The target was a DUF6916 domain-containing protein from Nocardioides.

Target sequence: MTEWLTHDDFAGLVGDGFDLVLPDGEVLALTLAQAALSPQVGGAGPDGTPRQQFSLLFHGPVAPVLPQATRTLRHARLGTFETFLVPVGPRGDVMQYEAVYA

Starting nanobody, numbered sequentially along the chain: QVQLVESGGGLVQAGGSLRLSCAASGRTDDLFRMGWFRQAPGKEREIVGAIRLIVGRAYYADSVRGRVTISRDYAQNTVYLQMNSLKPEDTAVYYCAADEDKVIRPEIGREDFDYWGQGTQVTVSS

Co-folded model of the target and the binder:
């Protein structure tokens, strides 16, 4: 059985800290800045209806800038999960990272 | 140590409804996920659904999708399985299971759960 992540899992977590766990065990602190619904729908979701696509925007340290890759994220309440995280450019004193869920 | 006790099983007519309960006791503070499984005679134990306890998010197997709901009572460490539109094919022993690993996996099944109840019989007559 597939254990899905949905927009509703993140909507109440905007402003929360997330740990990005690097391969060497170092932890980079991220903050969830936005969880946005897409007008597009993906495949079947947790209840079997098509899941609405969504995106997450994280803020992290301006340096180092991490290359796009599948990253391990950890949240105290949501748990640990993997997501494909893409750097999308600096904003002020933070680096922005995006994850898109189809 | 975590102990799980199922209740609410019984005989029900096809098309009917039944609510199962699973009471968790012991060291429950570290539980992350609880699930419902079922085993029909001569078949393998299969997942019905699961709930992530902290966020309260439930997930269901395709075979029962739209007919079951998993919910939690935070005050009593109890998880429920509400089953509607029951079919004779739903006849099985239903098991509650629990897990402490705070990891969201692409696929979850029987091997991902550490604690098990003794099961409760559900019989759906035609």
């Amino acid at each position: 059985m597939t254990e899905w992540l949905t927009h509703d899992d993140f909507a109440g977590l905007v402003g929360d800290g997330f740990d990005l766990v690097l391969p060497d065990g170092e932890v980079l602190a991220l903050t969830l800045a936005q969880a946005a619904l897409s007008p597009q729908v993906g495949g079947a979701g947790p209840d079997g209806t098509p899941r609405q696509q969504f995106s997450l925007l994280f803020h992290g340290p301006v340096a180092p800038v991490l290359p796009q890759a599948t990253r391990t994220l950890r949240h105290a309440r949501l748990g640990t999960f993997e997501t494909f995280l893409v750097p999308v450019g600096p904003r002020g004193d933070v680096m922005q990272y995006e994850a898109v869920y189809a | 140590q975590v102990q799980l006790v199922e209740s609410g099983g019984g005989l029900v007519q096809a098309g009917g409804s039944l609510r199962l309960s699973c009471a968790a006791s012991g060291r429950t503070d570290d539980l992350f996920r609880m699930g419902w499984f079922r085993q029909a005679p001569g078949k393998e134990r299969e997942i019905v659904g699961a709930i992530r306890l902290i966020v309260g998010r439930a997930y269901y197997a395709d075979s029962v999708r739209g007919r079951v709901t998993i919910s939690r009572d935070y005050a009593q460490n109890t998880v429920y399985l509400q089953m509607n539109s029951l079919k004779p094919e739903d006849t099985a022993v239903y098991y509650c299971a629990a897990d402490e690993d705070k990891v969201i996996r692409p696929e979850i099944g029987r091997e991902d759960f550490d604690y098990w109840g003794q099961g409760t019989q559900v019989t759906v007559s035609s």

All structures were computed, and whether a substitution strengthened, weakened or preserved binding was likewise decided by calculation, not measurement.

## Candidate 1

With p.Ile104Tyr and p.Arg105Leu in the binder's CDR3, predicted binding was reduced. In the parent, the best design so far, Ile104 lay against target Glu3, Leu5, Leu78 and Phe81, and Arg105 hydrogen-bonded to Glu3 through its backbone. The candidate could not be placed reliably; tyrosine may have crowded that largely hydrophobic patch.

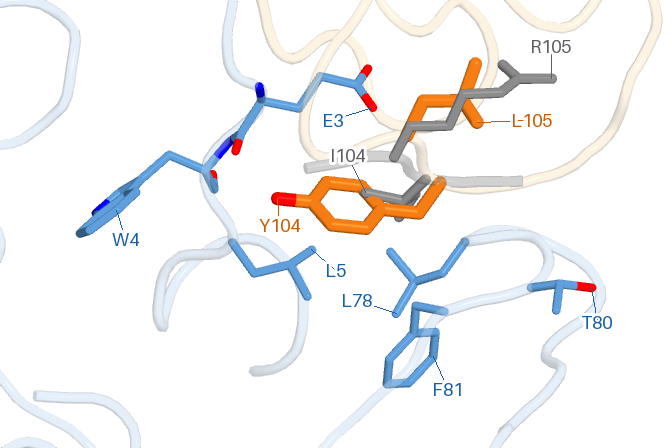
The p.Ile104Tyr and p.Arg105Leu substitutions near target Glu3, Leu5, Leu78 and Phe81, with old side chains gray, new ones orange and target residues blue. Only one of the repeated predictions is pictured each time, with dashes for its possible hydrogen bonds; the discussion ignores those that don't recur across predictions.

## Candidate 2

The CDR3 pair p.Lys102Tyr and p.Glu107Met was less likely to bind, by the model. Lys102 had paired backbones with target Thr80, and Glu107 had hydrogen-bonded to the backbone of target Met1. No dependable pose emerged, leaving the cause open.

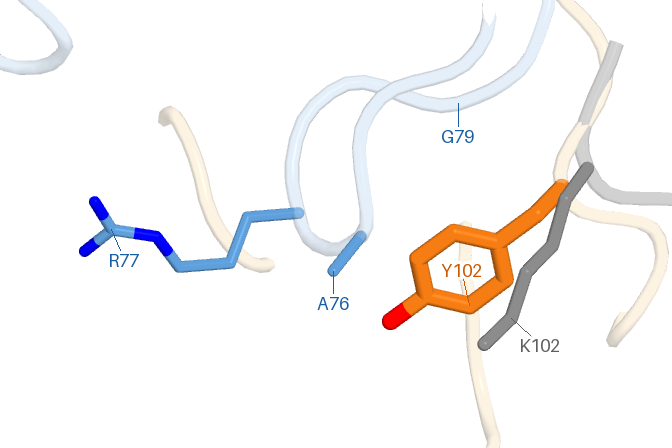
The p.Lys102Tyr substitution beside target Ala76, Arg77 and Gly79.

## Candidate 3

Combining p.Arg57Gly in CDR2 with p.Arg105Asn in CDR3 was expected to reduce affinity sharply. Arg57 had formed a salt bridge with Asp9 in a target helix, which glycine cannot do. The placement was uncertain, however, and Asn105 may have contributed.

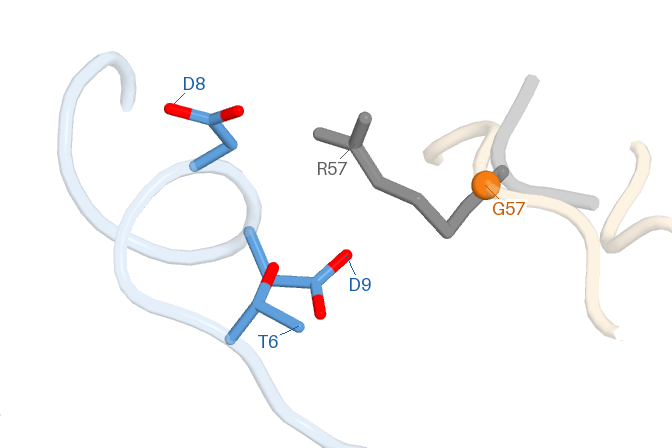
The p.Arg57Gly substitution, overlaid on the parent's pose, near target Thr6, Asp8 and Asp9.

## Candidate 4

After p.Ala50Leu and p.Arg57Lys in CDR2 and p.Val103Ile in CDR3, the modelled interface improved. Ala50 had only grazed target Met1, whereas the longer leucine packed against Met1 and Glu3. Lys57 kept the Asp9 salt bridge and added a hydrogen bond to target Thr6, while Ile103 remained as peripheral as valine.

Elsewhere, binder Arg52 lost its Glu3 salt bridge but reached the Leu78 backbone, and framework Arg65 gained a salt bridge to target Asp47. The CDR2 changes seemed the likelier cause, though neither was tested alone. This candidate became the parent.

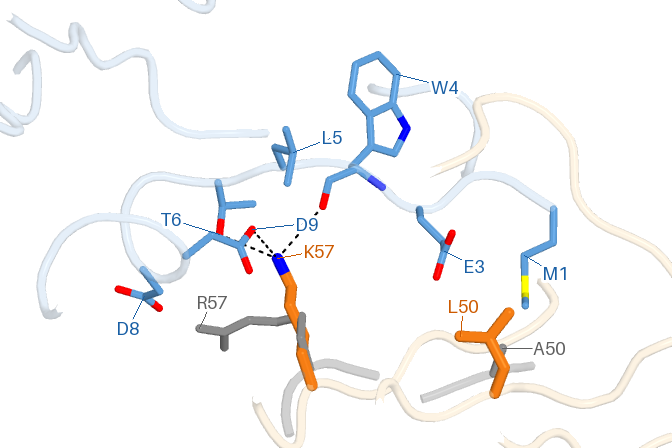
The p.Arg57Lys and p.Ala50Leu substitutions with target Met1, Glu3, Thr6 and Asp9.

## Candidate 5

Next came p.Ile103Tyr and p.Pro106Leu in CDR3, and predicted binding improved. Where isoleucine had made little contact, Tyr103 lay across Thr80 and Glu82 on a target strand and hydrogen-bonded to Glu82, a natural partner for a hydroxyl. Leu106 kept proline's backbone bond to target Thr2 and added packing there. Both substitutions were carried forward.

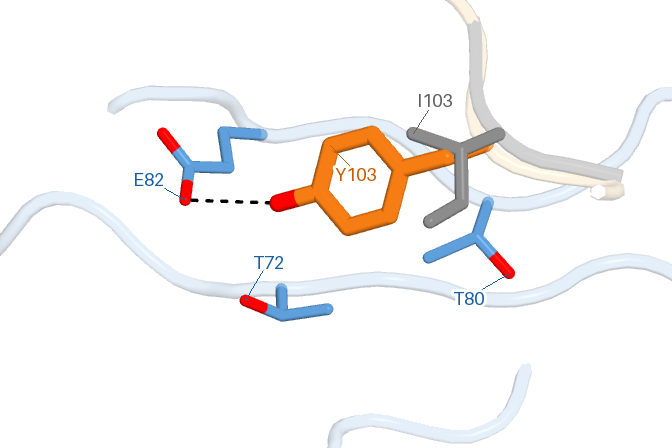
The p.Ile103Tyr substitution with target Thr72, Thr80 and Glu82.

## Candidate 6

The CDR3 substitutions p.Leu106Trp and p.Ile108Val made binding less likely, by the model. Tryptophan merely reproduced leucine's contacts with target Thr2. The shorter Val108 kept its backbone bond to target Met1 but packed on Glu3 instead. Looser cover of the methionine may have mattered, although binder Tyr59 now touched it.

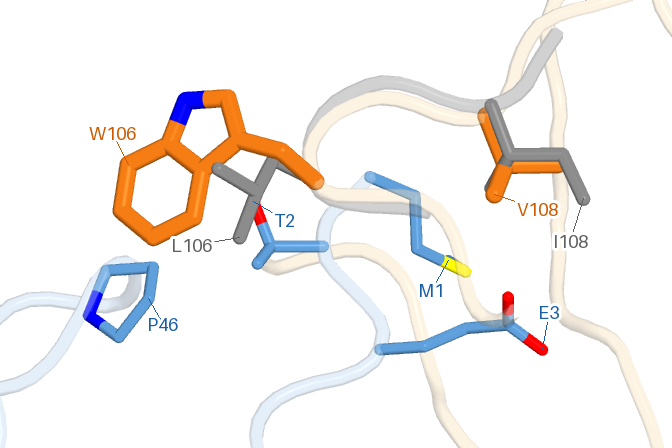
The p.Leu106Trp and p.Ile108Val substitutions near target Met1, Thr2 and Glu3.

## Candidate 7

With p.Phe32Tyr in CDR1 and p.Ile104Leu in CDR3, predicted binding fell steeply. Phe32 had rested on target Gly79, and Ile104 among Leu5, Leu78 and Phe81. No reliable complex was found, suggesting that this surface was sensitive to an added hydroxyl, altered branching or both.

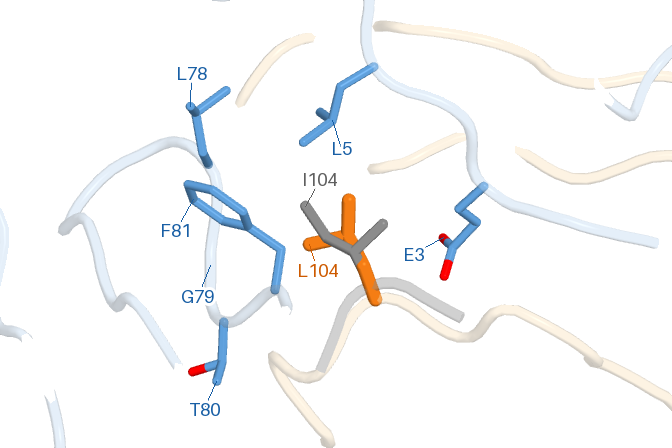
The p.Ile104Leu substitution among target Glu3, Leu5, Leu78 and Phe81.

## Candidate 8

Three CDR3 substitutions, p.Lys102Pro, p.Tyr103Ile and p.Leu106Ile, were together expected to reduce affinity. Pro102 preserved the backbone bond to target Thr80, but Ile106 no longer packed on Thr2. Ile103 gave up tyrosine's packing and, having no polar group, its bond to Glu82, which plausibly explained part of the decline.

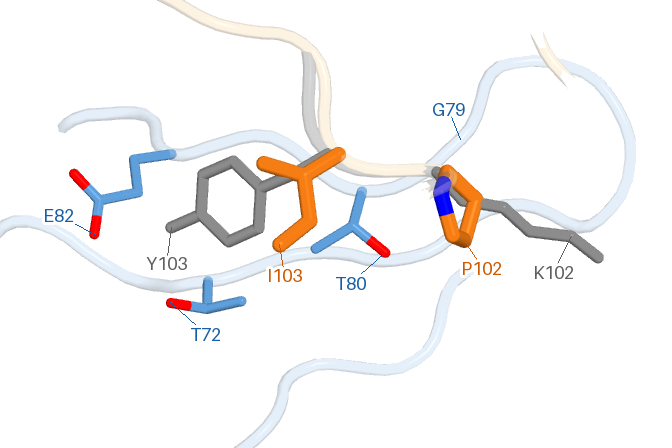
The p.Tyr103Ile and p.Lys102Pro substitutions near target Gly79, Thr80 and Glu82.

## Candidate 9

Pairing p.Leu50Lys in CDR2 with p.Lys102Tyr in CDR3 left the nanobody far less likely to bind, by the model. Its pose was unresolved. A charge may have been unwelcome where Leu50 had covered target Met1, even with Glu3 nearby, but Tyr102 had also appeared in the poorly placed candidate 2.

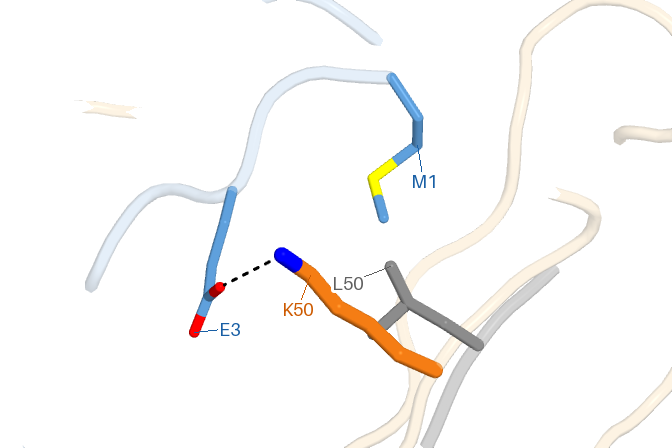
The p.Leu50Lys substitution beside target Met1 and Glu3.

## Candidate 10

Under p.Val55Leu in CDR2 and p.Glu107Lys in CDR3, the modelled interface deteriorated. Leu55 extended valine's packing from target Arg77 to Leu78, and position 107 stayed at the fringe near Met1 despite its reversed charge. These contacts did not explain the result.

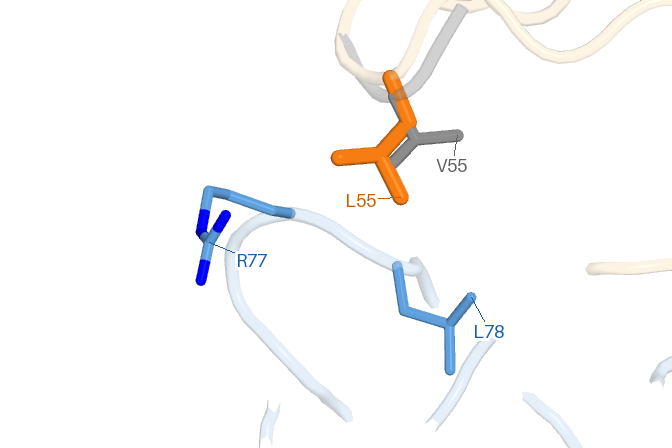
The p.Val55Leu substitution with target Arg77 and Leu78.

## Candidate 11

With p.Ile104Val and p.Arg105Thr in CDR3, predicted binding was greatly reduced. Valine lost isoleucine's hydrophobic packing and its backbone bond to target Thr80. Thr105 made no stable contact, where arginine's backbone had bonded to Glu3. This stretch of the loop appeared to have come loose.

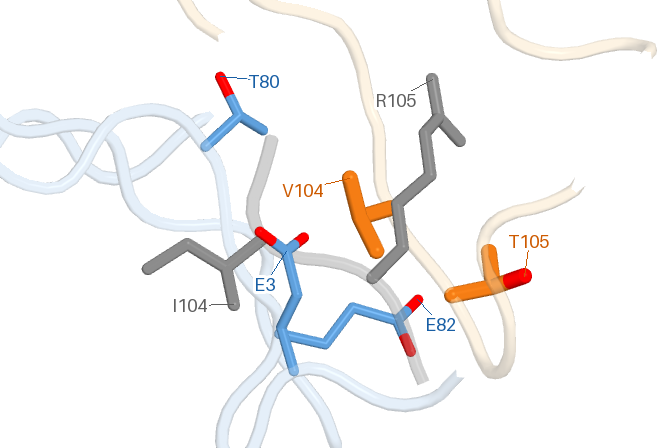
The p.Ile104Val and p.Arg105Thr substitutions, with the old binder overlaid on the new pose, near target Glu3, Thr80 and Glu82.

## Candidate 12

The CDR3 trio p.Tyr103Met, p.Arg105Ile and p.Ile108Leu was expected to lower affinity considerably. Ile105 and Leu108 retained the backbone bonds to target Glu3 and Met1. Met103 still packed on Thr80 but lost the bond to Glu82, and binder Tyr59 stopped packing on target Trp4. Either loss could have contributed.

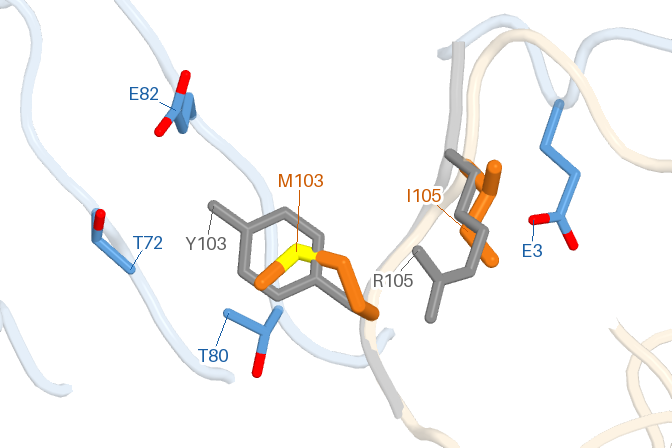
The p.Tyr103Met and p.Arg105Ile substitutions near target Glu3, Thr80 and Glu82.

## Candidate 13

The model rated p.Arg52Leu in CDR2 with p.Leu106Trp in CDR3 much less likely to bind. Arg52 had linked target Asp9 and the Leu78 backbone through polar bonds that a leucine side chain cannot make. No convincing pose remained. Since Trp106 had allowed one in candidate 6, losing arginine was the stronger suspect.

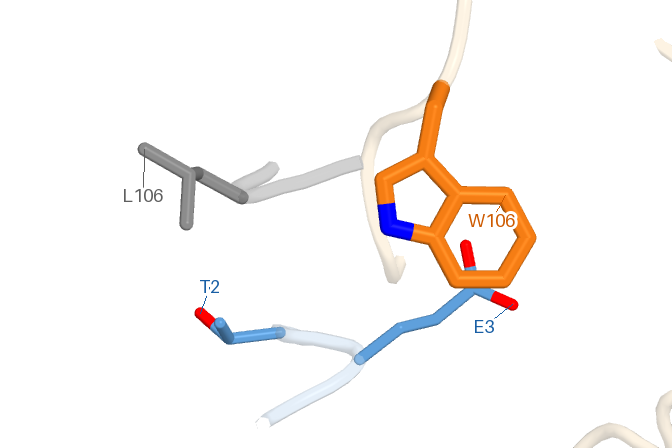
The p.Leu106Trp substitution, overlaid on the parent's pose, beside target Thr2 and Glu3.

## Candidate 14

When p.Arg52Ile in CDR2 accompanied p.Lys102Gln in CDR3, predicted binding dropped heavily. Again a hydrocarbon replaced the charged partner of target Asp9, and again the complex was uncertain. That supported a role for Arg52, although Gln102 could also have disturbed the backbone pairing with Thr80.

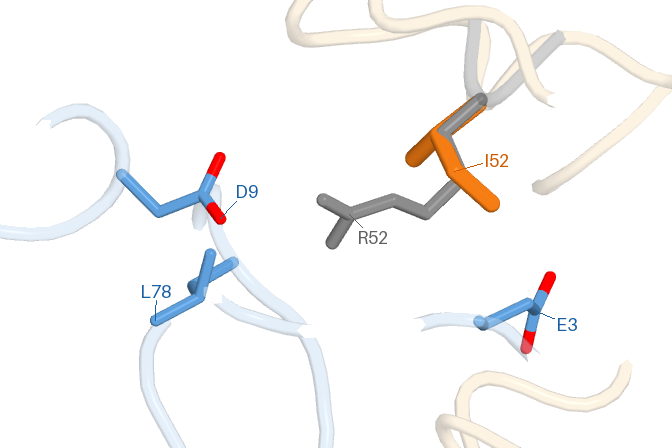
The p.Arg52Ile substitution near target Glu3, Asp9 and Leu78.

## Candidate 15

Together, p.Tyr103Gln and p.Leu106Thr in CDR3 were expected to enhance affinity. Glutamine kept the packing on target Thr80 and the hydrogen bond to Glu82, and added a bond to the Thr80 backbone. Its flexible amide apparently suited this polar strand. Thr106 gave up leucine's packing on Thr2 but held the backbone bond. This became the new parent.

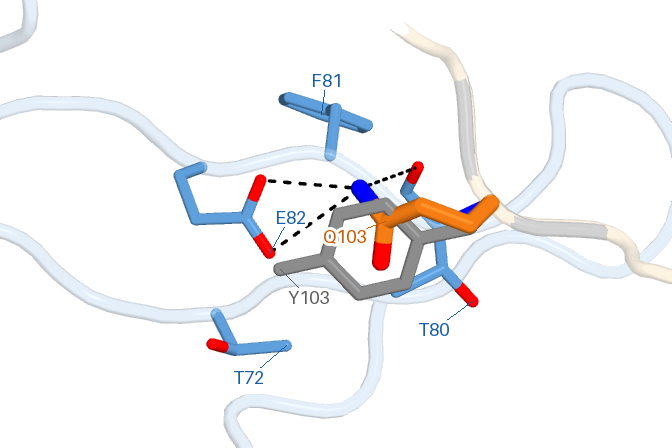
The p.Tyr103Gln substitution with target Thr80, Phe81 and Glu82.

## Candidate 16

With p.Tyr59Trp in CDR2 and p.Ile104Phe in CDR3, the modelled interface deteriorated. The larger rings kept most contacts and reached target Met1 and Leu5, respectively. However, the salt bridges from binder Arg52 to Asp9 and Arg65 to Asp47 disappeared, as did Gln103's bond to the Thr80 backbone. The added bulk may have shifted the fit.

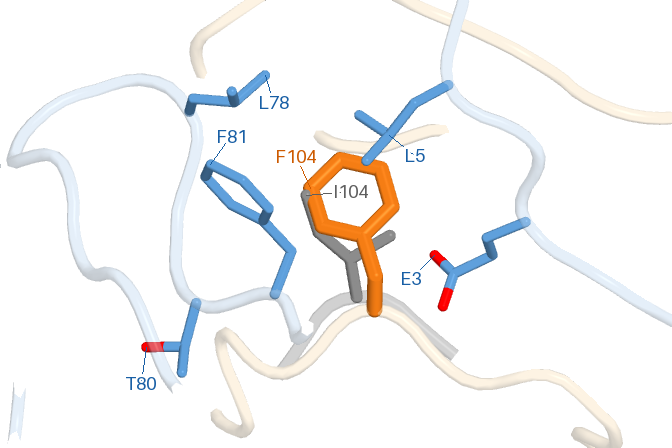
The p.Ile104Phe substitution among target Glu3, Leu5, Leu78 and Phe81.

## Candidate 17

For p.Leu50Ala and p.Lys57Asn in CDR2 with p.Lys102Arg in CDR3, predicted binding was strongly reduced. Ala50 surrendered the packing on target Met1 and Glu3, and neutral Asn57 offered Asp9 a hydrogen bond in place of a salt bridge. Binder Tyr59 also lost its bond to the Trp4 backbone. Arg102's new bond to the target Ala76 backbone apparently could not compensate.

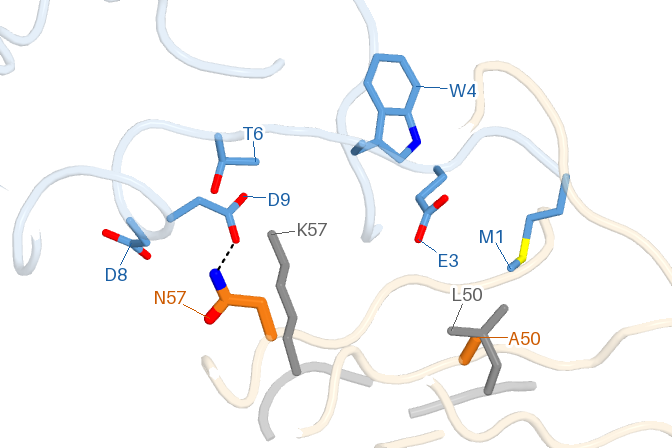
The p.Lys57Asn and p.Leu50Ala substitutions with target Met1, Glu3, Trp4 and Asp9.

## What the target favored

Candidate 15 was the best overall, carrying p.Ala50Leu, p.Arg57Lys, p.Val103Gln and p.Pro106Thr relative to the start. It was far more likely to bind, by the model, and its interface was predicted with confidence.

Its sequence: QVQLVESGGGLVQAGGSLRLSCAASGRTDDLFRMGWFRQAPGKEREIVGLIRLIVGKAYYADSVRGRVTISRDYAQNTVYLQMNSLKPEDTAVYYCAADEDKQIRTEIGREDFDYWGQGTQVTVSS

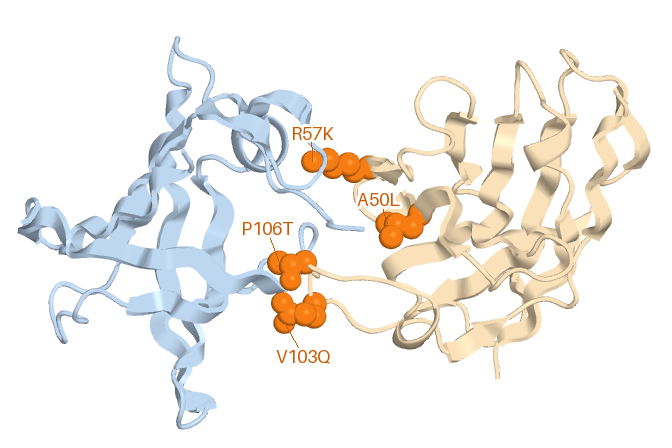
The whole final complex, with the target pale blue, the binder pale orange and side chains that differ from the start as orange spheres.

Substitutions always came in groups, so individual preferences were inferred. The predictions favored a CDR3 whose backbone gripped target Thr80 through positions 102 and 104, and the N-terminal Met1 to Glu3 through 105, 106 and 108. They favored isoleucine at 104 against Leu78 and Phe81, and a hydrogen-bonding side chain at 103, glutamine or tyrosine, for Glu82.

In CDR2, they favored leucine at 50 over target Met1, positive charges at 52 and 57 for Asp9, and tyrosine at 59 along Trp4. Binder Arg33 and Arg65 supplied further salt bridges, to target Glu3 and Asp47.

The changes to avoid, by the model, were removing the charges facing Asp9, shrinking or charging position 50, making 103 nonpolar, and replacing Ile104 with a larger, smaller or differently branched residue. Every candidate that replaced Lys102 or Arg105 also fared worse, although their bonds to the target ran through the backbone.